Designing an antibody against a YmaF-like protein

The target is a YmaF-like protein from Fonticella tunisiensis: MICGHTHYYEGITSCEHGHVHGFAGFTSYAPDTPGHVHYIRGVTTYNNGHVHEYCFYTCPAVPLPGGGHTHLIKGKTAYAAGHIHRMKVYSSDEIM

The starting antibody Fv, with heavy (HC) and light (LC) chains each numbered sequentially: VH: QVQLVQSGAEVKKPGSSVKVSCKASGGSFKKYYISWVRQAPGQGLEWMGGIVLISGTPNYAQKFQGRVTITADESTSTAYMELSSLRSEDTAVYYCARKRAFEDDEEEEEEEEEEIWGQGTTVTVSS VL: QSALTQPASVSASPGQSITISCTGTSSDSGNLFGVSWYQQHPGKAPKLLIFDASQRPSGVSHRFSGSKSGNTASLTISGLQAEDEADYYCASEDDDPRVVFGTGTKVTVL

The two are predicted to dock like this:
């Protein structure tokens, strides 16, 4: 039985070395407890001859007006082609 | 600078439980994740589980699900791992390790150590 | 689940380079995420050498380098020295996350 919820996320990385990558995915499931976080992992879109992998926790839940919550997704990709990109987006509202 | 200090060695009987502590000295506690890893004599490293400190939410290796309980106490900056129904195969050194769980908007990201390990706690299970 | 597969031992002479492989058994994903490498001397806690497949923490010698292709990660130790004689473990993370260590590799400096 799966307990908890997930979030959808998508975005564009910081521009580094003249290019960006796209990313999208769903977080891990987590129970809706005070201050909870989710784990994300994935691979960016291919651009400029490479991709970047990423894996890290979201920031803690932030309440939304009218109920529900979001998470700031802030972190670094793994190195590829000698550099990293930064990720900074808010997730969707919770998905059961 | 920042250290993880674990509780002392323990000798236990089969069927009993052990609770190992891991105290973080200095620095913020909540933004970290604490892993528990054990190593039986002459064997490799085995991940048991961990805990995201800000939420108190643990996750466990499938092998230990149901026997291990990982908790934390923010007021004392201490994480705990309790292993129940001990057997001789649980004789091992138990380590805690800390890494950052999430980024905050901190300027004192001054060369923070990526991962810090405790000194280890020897648990011996014998009749 | 199953530990990541590493060779049981590798040996080489001082100054040579060695490469330790680390292979996952999860064919579903075909890729290892969050790969880290650890060095452990007898009686000591493990020391992180590589994180995110290829990154060195501050203070780790540039003689250690990591790489990954799909389901296989590699640690290379160049310019082998006597102090490199130790056990080495890889680890990866699934999407929960849960951590799986490799079986371990004993490196002997001849």
């Amino acid at each position: 039985m799966i307990c908890g919820h997930t979030h959808y996320y998508e975005g564009i990385t910081s521009c580094e070395h003249g290019h960006v990558h796209g990313f999208a995915g769903f977080t891990s499931y987590a129970p809706d407890t005070p201050g909870h976080v989710h784990y994300i992992r994935g691979v960016t879109t291919y651009n400029n001859g490479h991709v970047h992998e990423y894996c890290f926790y979201t920031c803690p839940a932030v309440p939304l007006p009218g109920g529900g919550h979001t998470h700031l997704i802030k972190g670094k990709t793994a190195y590829a082609a000698g550099h990293i990109h930064r990720m900074k987006v808010y997730s969707s509202d919770e998905i059961m | 600078q920042v250290q993880l200090v674990q509780s002392g060695a323990e000798v236990k009987k089969p069927g009993s439980s052990v609770k190992v502590s891991c105290k973080a000295s200095g620095g913020s506690f909540k933004k970290y994740y604490i892993s528990w890893v054990r190593q039986a004599p002459g064997q490799g490293l085995e991940w048991m589980g961990g805990i995201v400190l800000i939420s108190g939410t643990p996750n466990y290796a499938q092998k230990f699900q149901g026997r291990v309980t990982i908790t934390a106490d923010e007021s004392t900056s201490t994480a705990y791992m309790e292993l129940s129904s001990l057997r001789s195969e649980d004789t091992a050194v138990y380590y805690c390790a800390r890494k950052r769980a999430f980024e905050d908007d901190e300027e004192e990201e001054e060369e923070e150590e990526e991962e810090i390990w405790g000194q280890g706690t020897t648990v011996t299970v014998s009749s | 689940q199953s530990a990541l597969t590493q060779p049981a031992s590798v040996s080489a002479s001082p100054g040579q380079s060695i490469t330790i492989s680390c292979t996952g058994t999860s064919s579903d994903s075909g890729n290892l995420f969050g790969v880290s490498w650890y060095q452990q001397h007898p009686g000591k806690a493990p020391k992180l050498l590589i994180f995110d497949a290829s990154q060195r923490p501050s203070g780790v010698s540039h003689r250690f380098s990591g790489s990954k292709s799909g389901n296989t990660a590699s640690l290379t130790i160049s310019g082998l020295q006597a102090e490199d004689e130790a056990d080495y473990y890889c680890a990866s993370e699934d999407d929960d996350p849960r951590v799986v260590f490799g079986t371990g590799t004993k490196v002997t400096v001849l």

All structures and binding effects here come from computer models of the interface, and none is measured.

Problem: What does LC N31→V, in CDR-L1, do to the starting design?

Solution: It is predicted to be neutral. Valine cannot keep the asparagine's hydrogen bond to target E53, and LC F33 loses target G42 and V43, while the LC D94 backbone gains a bond to target R41. The asparagine seems dispensable, but the starting sequence remains the working design.

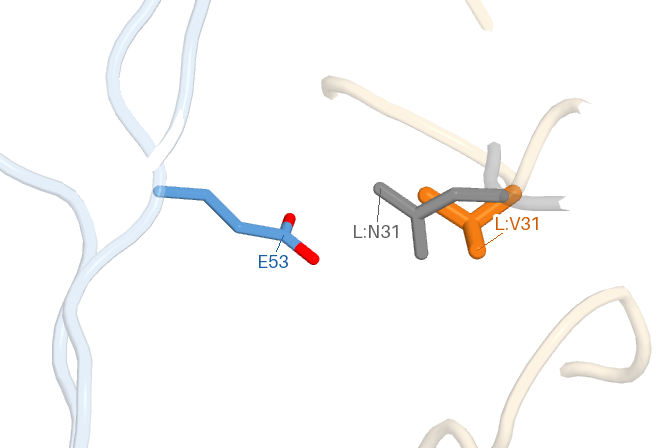
LC N31→V near target E53, with the old side chain gray, the new one orange and target residues blue. Dashes in these pictures mark polar contacts in a single prediction; only those that persist from model to model count as bonds in the text.

Problem: How does HC V52→L / LC N31→I, in CDR-H2 and CDR-L1, fare?

Solution: It ranks far worse and is dropped. HC V52 rested against target V37 and Y57, and LC N31 bonded to target E53, but the mutant cannot be placed reliably. Since LC position 31 tolerated valine, crowding by the leucine is a plausible cause, though untested alone.

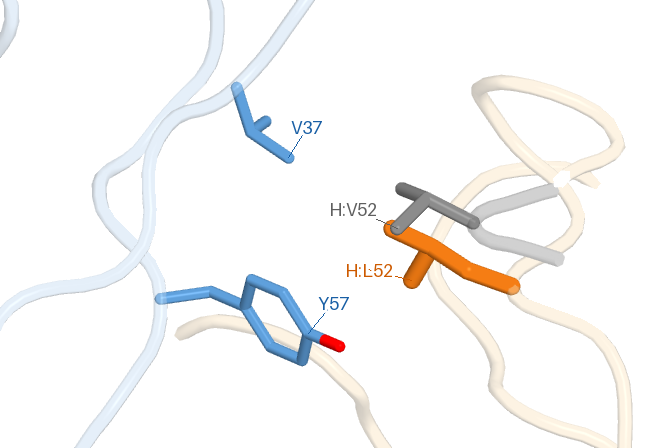
HC V52→L with target V37 and Y57.

Problem: What follows from HC F102→H / LC F33→D, in CDR-H3 and CDR-L1?

Solution: The mutant comes out far behind in the prediction and is discarded, with no trustworthy binding geometry. HC F102 covered target C59 and P60, and LC F33 lay across target R41, G42, V43 and E53. Polar replacements probably suit these patches poorly, especially an acid near E53, but either mutation could be responsible.

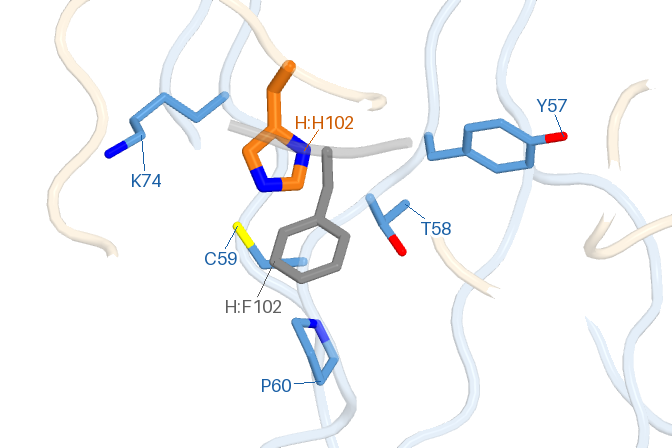
HC F102→H with target Y57, C59, P60 and K74.

Problem: What happens with HC A101→L / F102→W / E103→D, all in CDR-H3?

Solution: The set is predicted to be tolerated, without benefit, and is not kept. Leucine meets target Y57 more fully, while HC Y33 and V52 lose it. Tryptophan holds target P60 and trades C59 for V37, and the shorter aspartate lets go of target K74. Gains and losses may cancel.

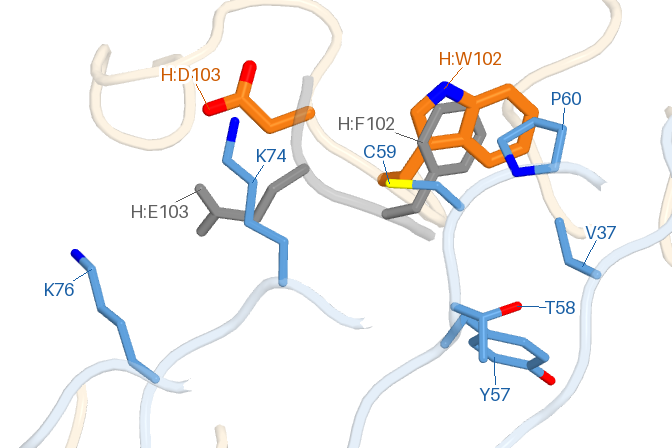
HC F102→W / E103→D with target V37, C59, P60 and K74.

Problem: How does LC E93→P / P97→A, in CDR-L3, compare?

Solution: It ranks better and becomes the working design. LC position 93 exchanges a hydrogen bond to target Y39 for nonpolar contact with it, keeping its backbone bond to target R41. The alanine touches target Y39 and Y57, as proline did. Removing a charge beside an aromatic ring may help, though the mutations are not separated here.

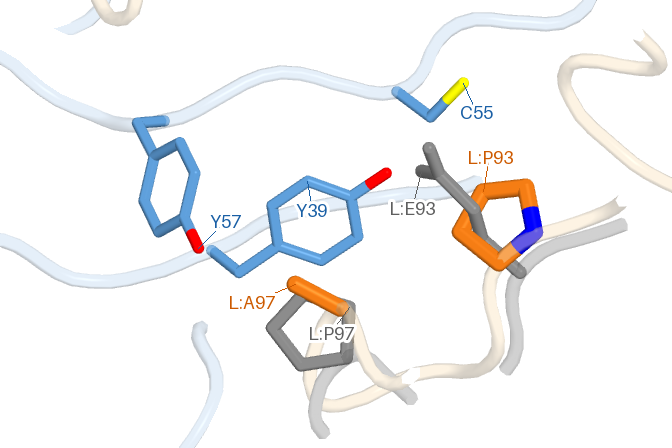
LC E93→P / P97→A with target Y39, C55 and Y57.

Problem: What is the effect of HC E109→D / LC D96→E / LC A97→E, in the two CDR3 loops?

Solution: The combination is predicted to be deleterious and is set aside. HC position 109 has no lasting target contact either way, and LC position 96 loses its faint ones. LC E97 bonds to target S28 and keeps Y39 but gives up Y57. A charge at this aromatic patch may be costly.

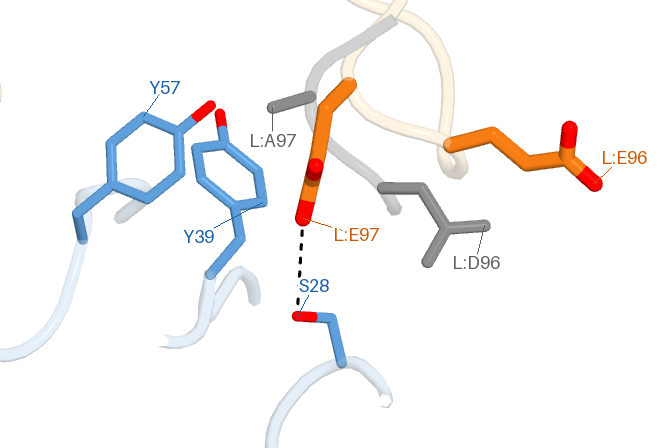
LC D96→E / A97→E with target S28, Y39 and Y57.

Problem: How does HC T57→Q / HC E111→D / LC G34→M, spanning CDR-H2, CDR-H3 and CDR-L1, perform?

Solution: It comes out far ahead in the prediction and is the new working design. Where glycine only grazed target C55, methionine lies against E53, Y54, C55 and A78, its backbone bonding to E53. HC position 57 moves from target P31 and T33 to H36, and HC D111 brushes target K76. The backbones of HC A101 and target Y57 also pair. Filling the space beside the glycine is an attractive explanation, but no mutant isolates it.

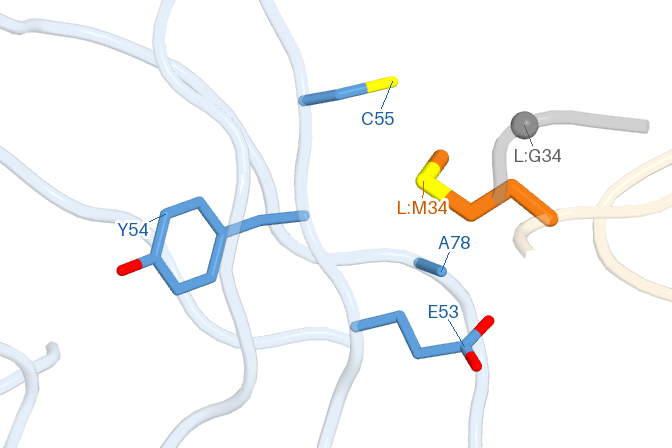
LC G34→M with target E53, Y54, C55 and A78.

Problem: What does HC E103→Y, in CDR-H3, do alone?

Solution: It is predicted to be beneficial and is carried forward. Like glutamate, tyrosine rests against target K74, and its ring offers a broad face to the lysine's chain. Further along, HC E109 gains contact with K74 and a salt bridge to target R86, and the HC E110 backbone bonds to target K76. The ring may help seat the whole acidic loop.

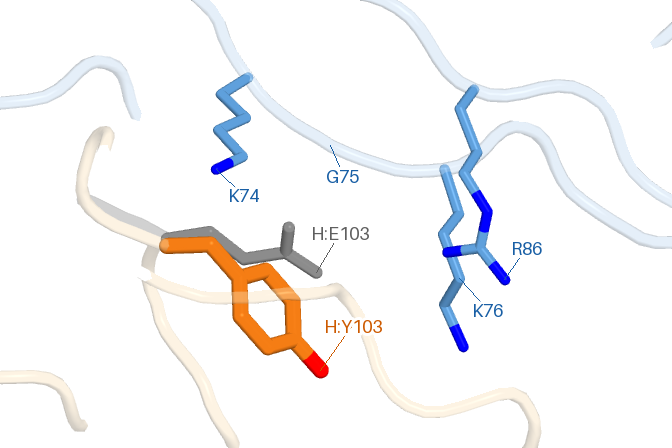
HC E103→Y with target K74, G75, K76 and R86.

Problem: Where does HC Q57→Y / LC L32→R / LC P93→Y, in CDR-H2, CDR-L1 and CDR-L3, land?

Solution: It ranks far worse and is abandoned. HC Q57 touched target H36 and bonded to the V37 backbone, whereas tyrosine meets P31 instead. HC S55 also loses H36. LC R32 only skims target R41 and E53, and LC Y93 keeps the backbone bond to R41. Losing the H36 region may matter, though the blame cannot be apportioned.

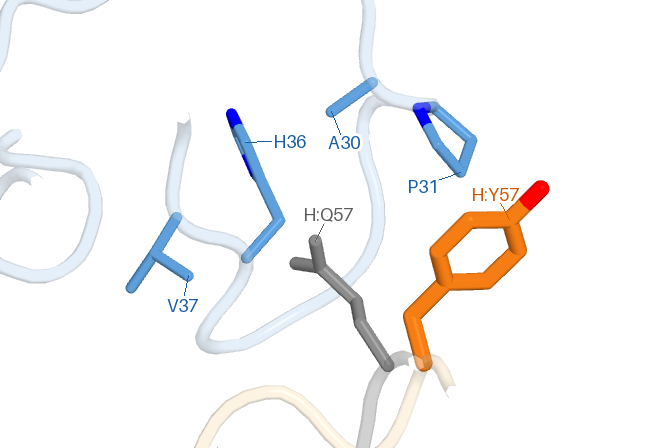
HC Q57→Y with target A30, P31, H36 and V37.

Problem: What comes of LC D52→N, in CDR-L2?

Solution: It comes out behind in the prediction, so aspartate stays. Asparagine still touches target A78 but loses the hydrogen bond to the Y79 backbone. LC F51 also loses Y79, and HC A101 its backbone pairing with target Y57, despite new bonds elsewhere. A carboxylate is probably the better acceptor for this backbone site.

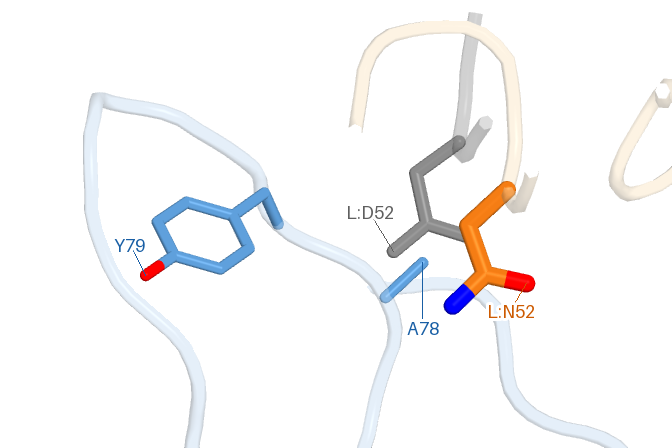
LC D52→N with target A78 and Y79.

Problem: How does HC E109→Y / HC D111→M / LC F51→V, in CDR-H3 and the light framework, rank?

Solution: It ranks about level and is not adopted. Both HC positions surrender salt bridges to target R86, and methionine hardly reaches target K76. Tyrosine, however, spreads over target K74, G75, K76 and R86 and bonds to the M87 backbone. Valine loses target Y79, which LC D52 now touches. Aromatic contact may offset the lost charge pairing.

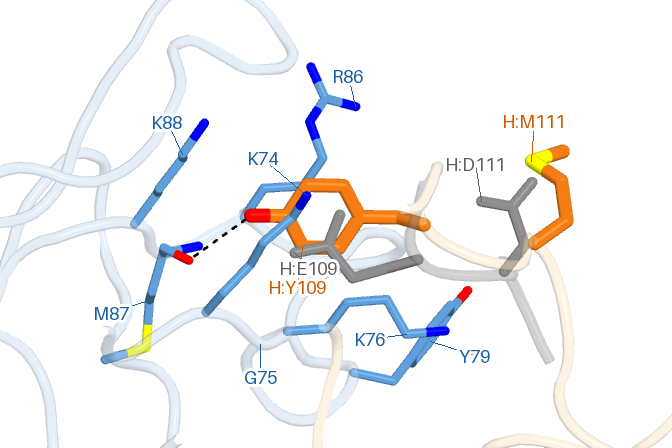
HC E109→Y / D111→M with target K74, K76, R86 and M87.

Problem: What results from HC S55→Q / HC E107→Y / LC D95→R, in CDR-H2, CDR-H3 and CDR-L3?

Solution: The mutant is predicted to be damaging and is left behind. Glutamine keeps target H36 and adds a bond to the V37 backbone. But HC position 107 loses its backbone bond to target K74, and HC E110 and D111 lose theirs to K76. LC R95 puts a positive charge beside target R41, where aspartate made a salt bridge. Repulsion and a loosened CDR-H3 could both contribute.

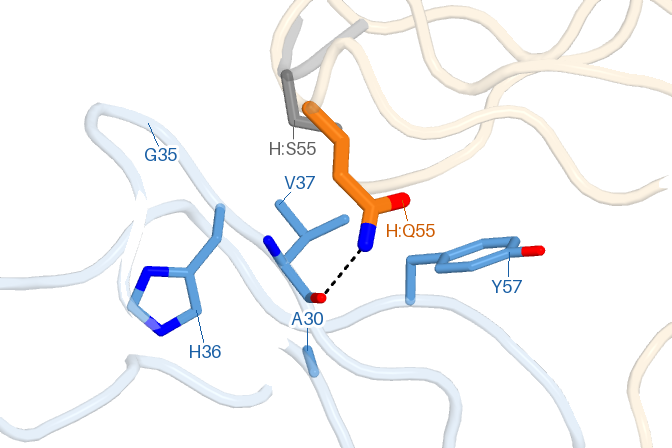
HC S55→Q with target H36, V37 and Y57.

Problem: What does HC Y33→D, in CDR-H1, change?

Solution: The prediction is neutral, and tyrosine is retained. Its ring leaned on target Y57, which aspartate scarcely reaches. That contact appears expendable, perhaps because HC V52 and A101 also cover Y57.

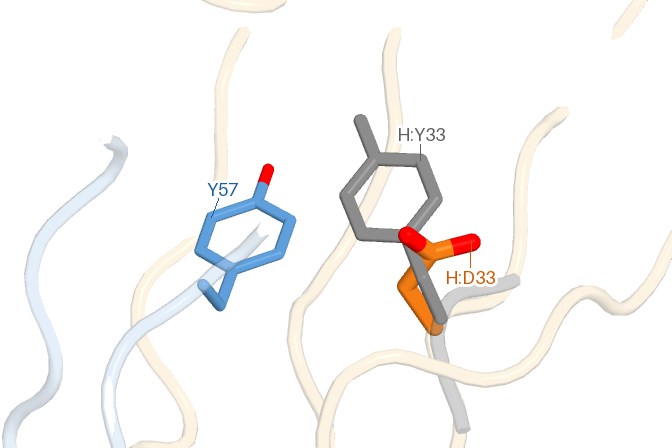
HC Y33→D with target Y57.

Problem: How does LC P93→A, in CDR-L3, fare?

Solution: It ranks much the same, leaving the working design unchanged. The backbone bond to target R41 survives, and HC F102 picks up target Y57. The proline ring itself seems unnecessary.

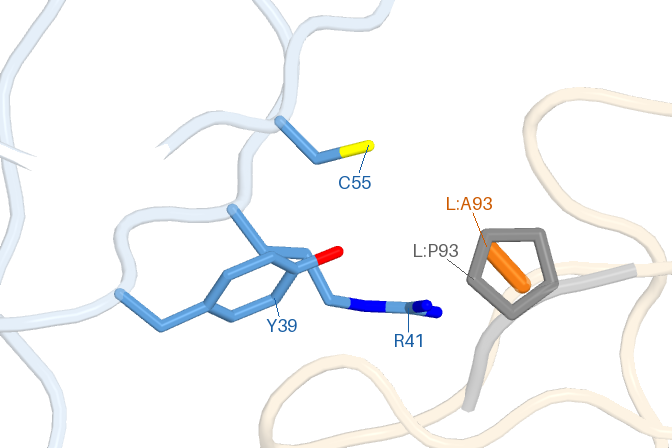
LC P93→A with target Y39, R41 and C55.

Problem: What happens when LC A97→P restores the original CDR-L3 residue there?

Solution: The reversal is predicted to be neutral, and alanine stays. Proline keeps target Y39 and adds Y57. This hints that the earlier paired gain came from replacing LC E93, although the surrounding design has since changed.

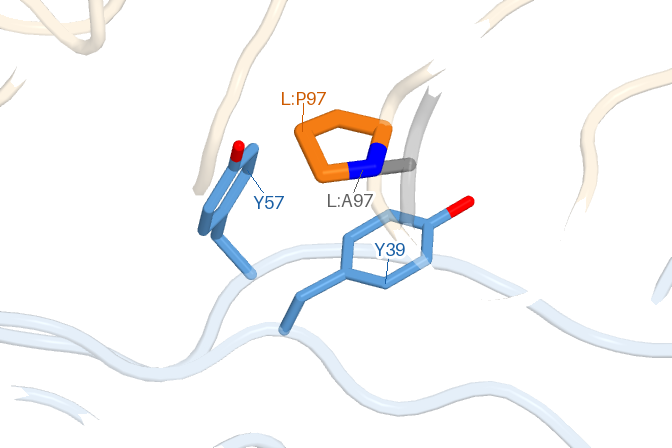
LC A97→P with target Y39 and Y57.

Problem: What about LC D94→T / A97→P, both in CDR-L3?

Solution: The pair comes out level in the prediction and is not kept. Threonine loses the backbone bond to target R41, LC D95 loses its salt bridge there, and proline drifts from target Y39. LC R98 meanwhile reaches target Y39 and Y57, and LC P93 meets target C55, suggesting that the loop can rearrange to compensate.

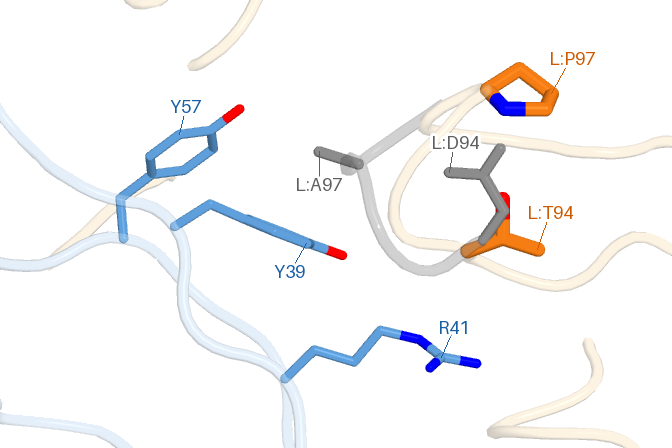
LC D94→T / A97→P with target Y39, R41 and Y57.

Problem: What does LC P93→L, in CDR-L3, do?

Solution: It is predicted to be tolerated, with no gain, so proline remains. Leucine preserves the backbone bond to target R41 and reaches C55, but LC F33 loses C55. The extra bulk may merely redistribute contact.

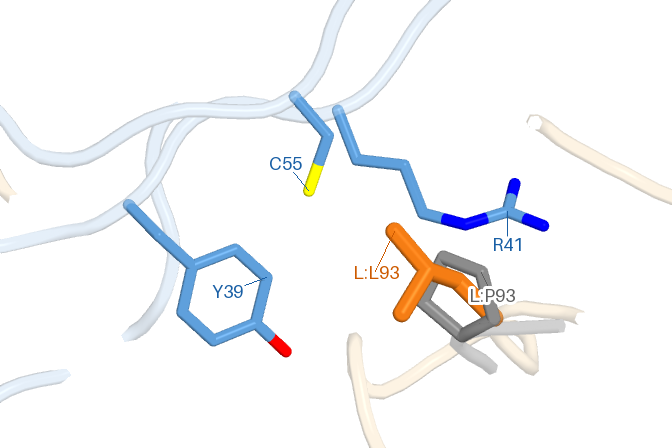
LC P93→L with target Y39, R41 and C55.

The best design overall carries HC T57→Q / E103→Y / E111→D and LC G34→M / E93→P / P97→A, and ranks far better than the start in a confidently modelled complex: VH: QVQLVQSGAEVKKPGSSVKVSCKASGGSFKKYYISWVRQAPGQGLEWMGGIVLISGQPNYAQKFQGRVTITADESTSTAYMELSSLRSEDTAVYYCARKRAFYDDEEEEEDEEEEIWGQGTTVTVSS VL: QSALTQPASVSASPGQSITISCTGTSSDSGNLFMVSWYQQHPGKAPKLLIFDASQRPSGVSHRFSGSKSGNTASLTISGLQAEDEADYYCASPDDDARVVFGTGTKVTVL

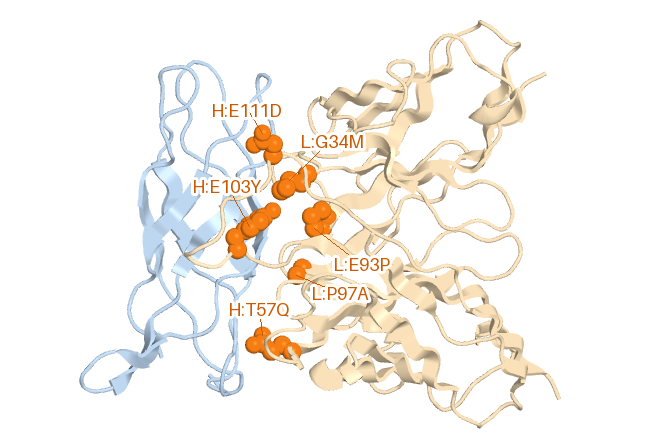
The final complex, with the target pale blue, the binder pale orange and side chains that differ from the start as orange spheres.

The predictions favor nonpolar cover across the target's strands and adjoining loop: LC F33 and M34 around target E53 to C55, HC V52 at target V37 and Y57, and an aromatic HC residue 102 at target P60. Beside target Y39 and R41, they favor modest uncharged residues, with proline, alanine or leucine at LC 93 and alanine or proline at LC 97.

At the target's basic patch of K74, K76, R86 and K88, they favor HC Y103 followed by an acidic loop making backbone bonds and salt bridges, though not every acid is essential. They also support LC D52 at the target Y79 backbone and, less directly, HC Q57 at target H36 and V37.

The predictions disfavor asparagine at LC 52. With less certainty, since these came in groups, they argue against polar replacements for LC F33 and HC F102, extra bulk at HC 52, tyrosine at HC 57, glutamate at LC 97 and a positive charge facing target R41.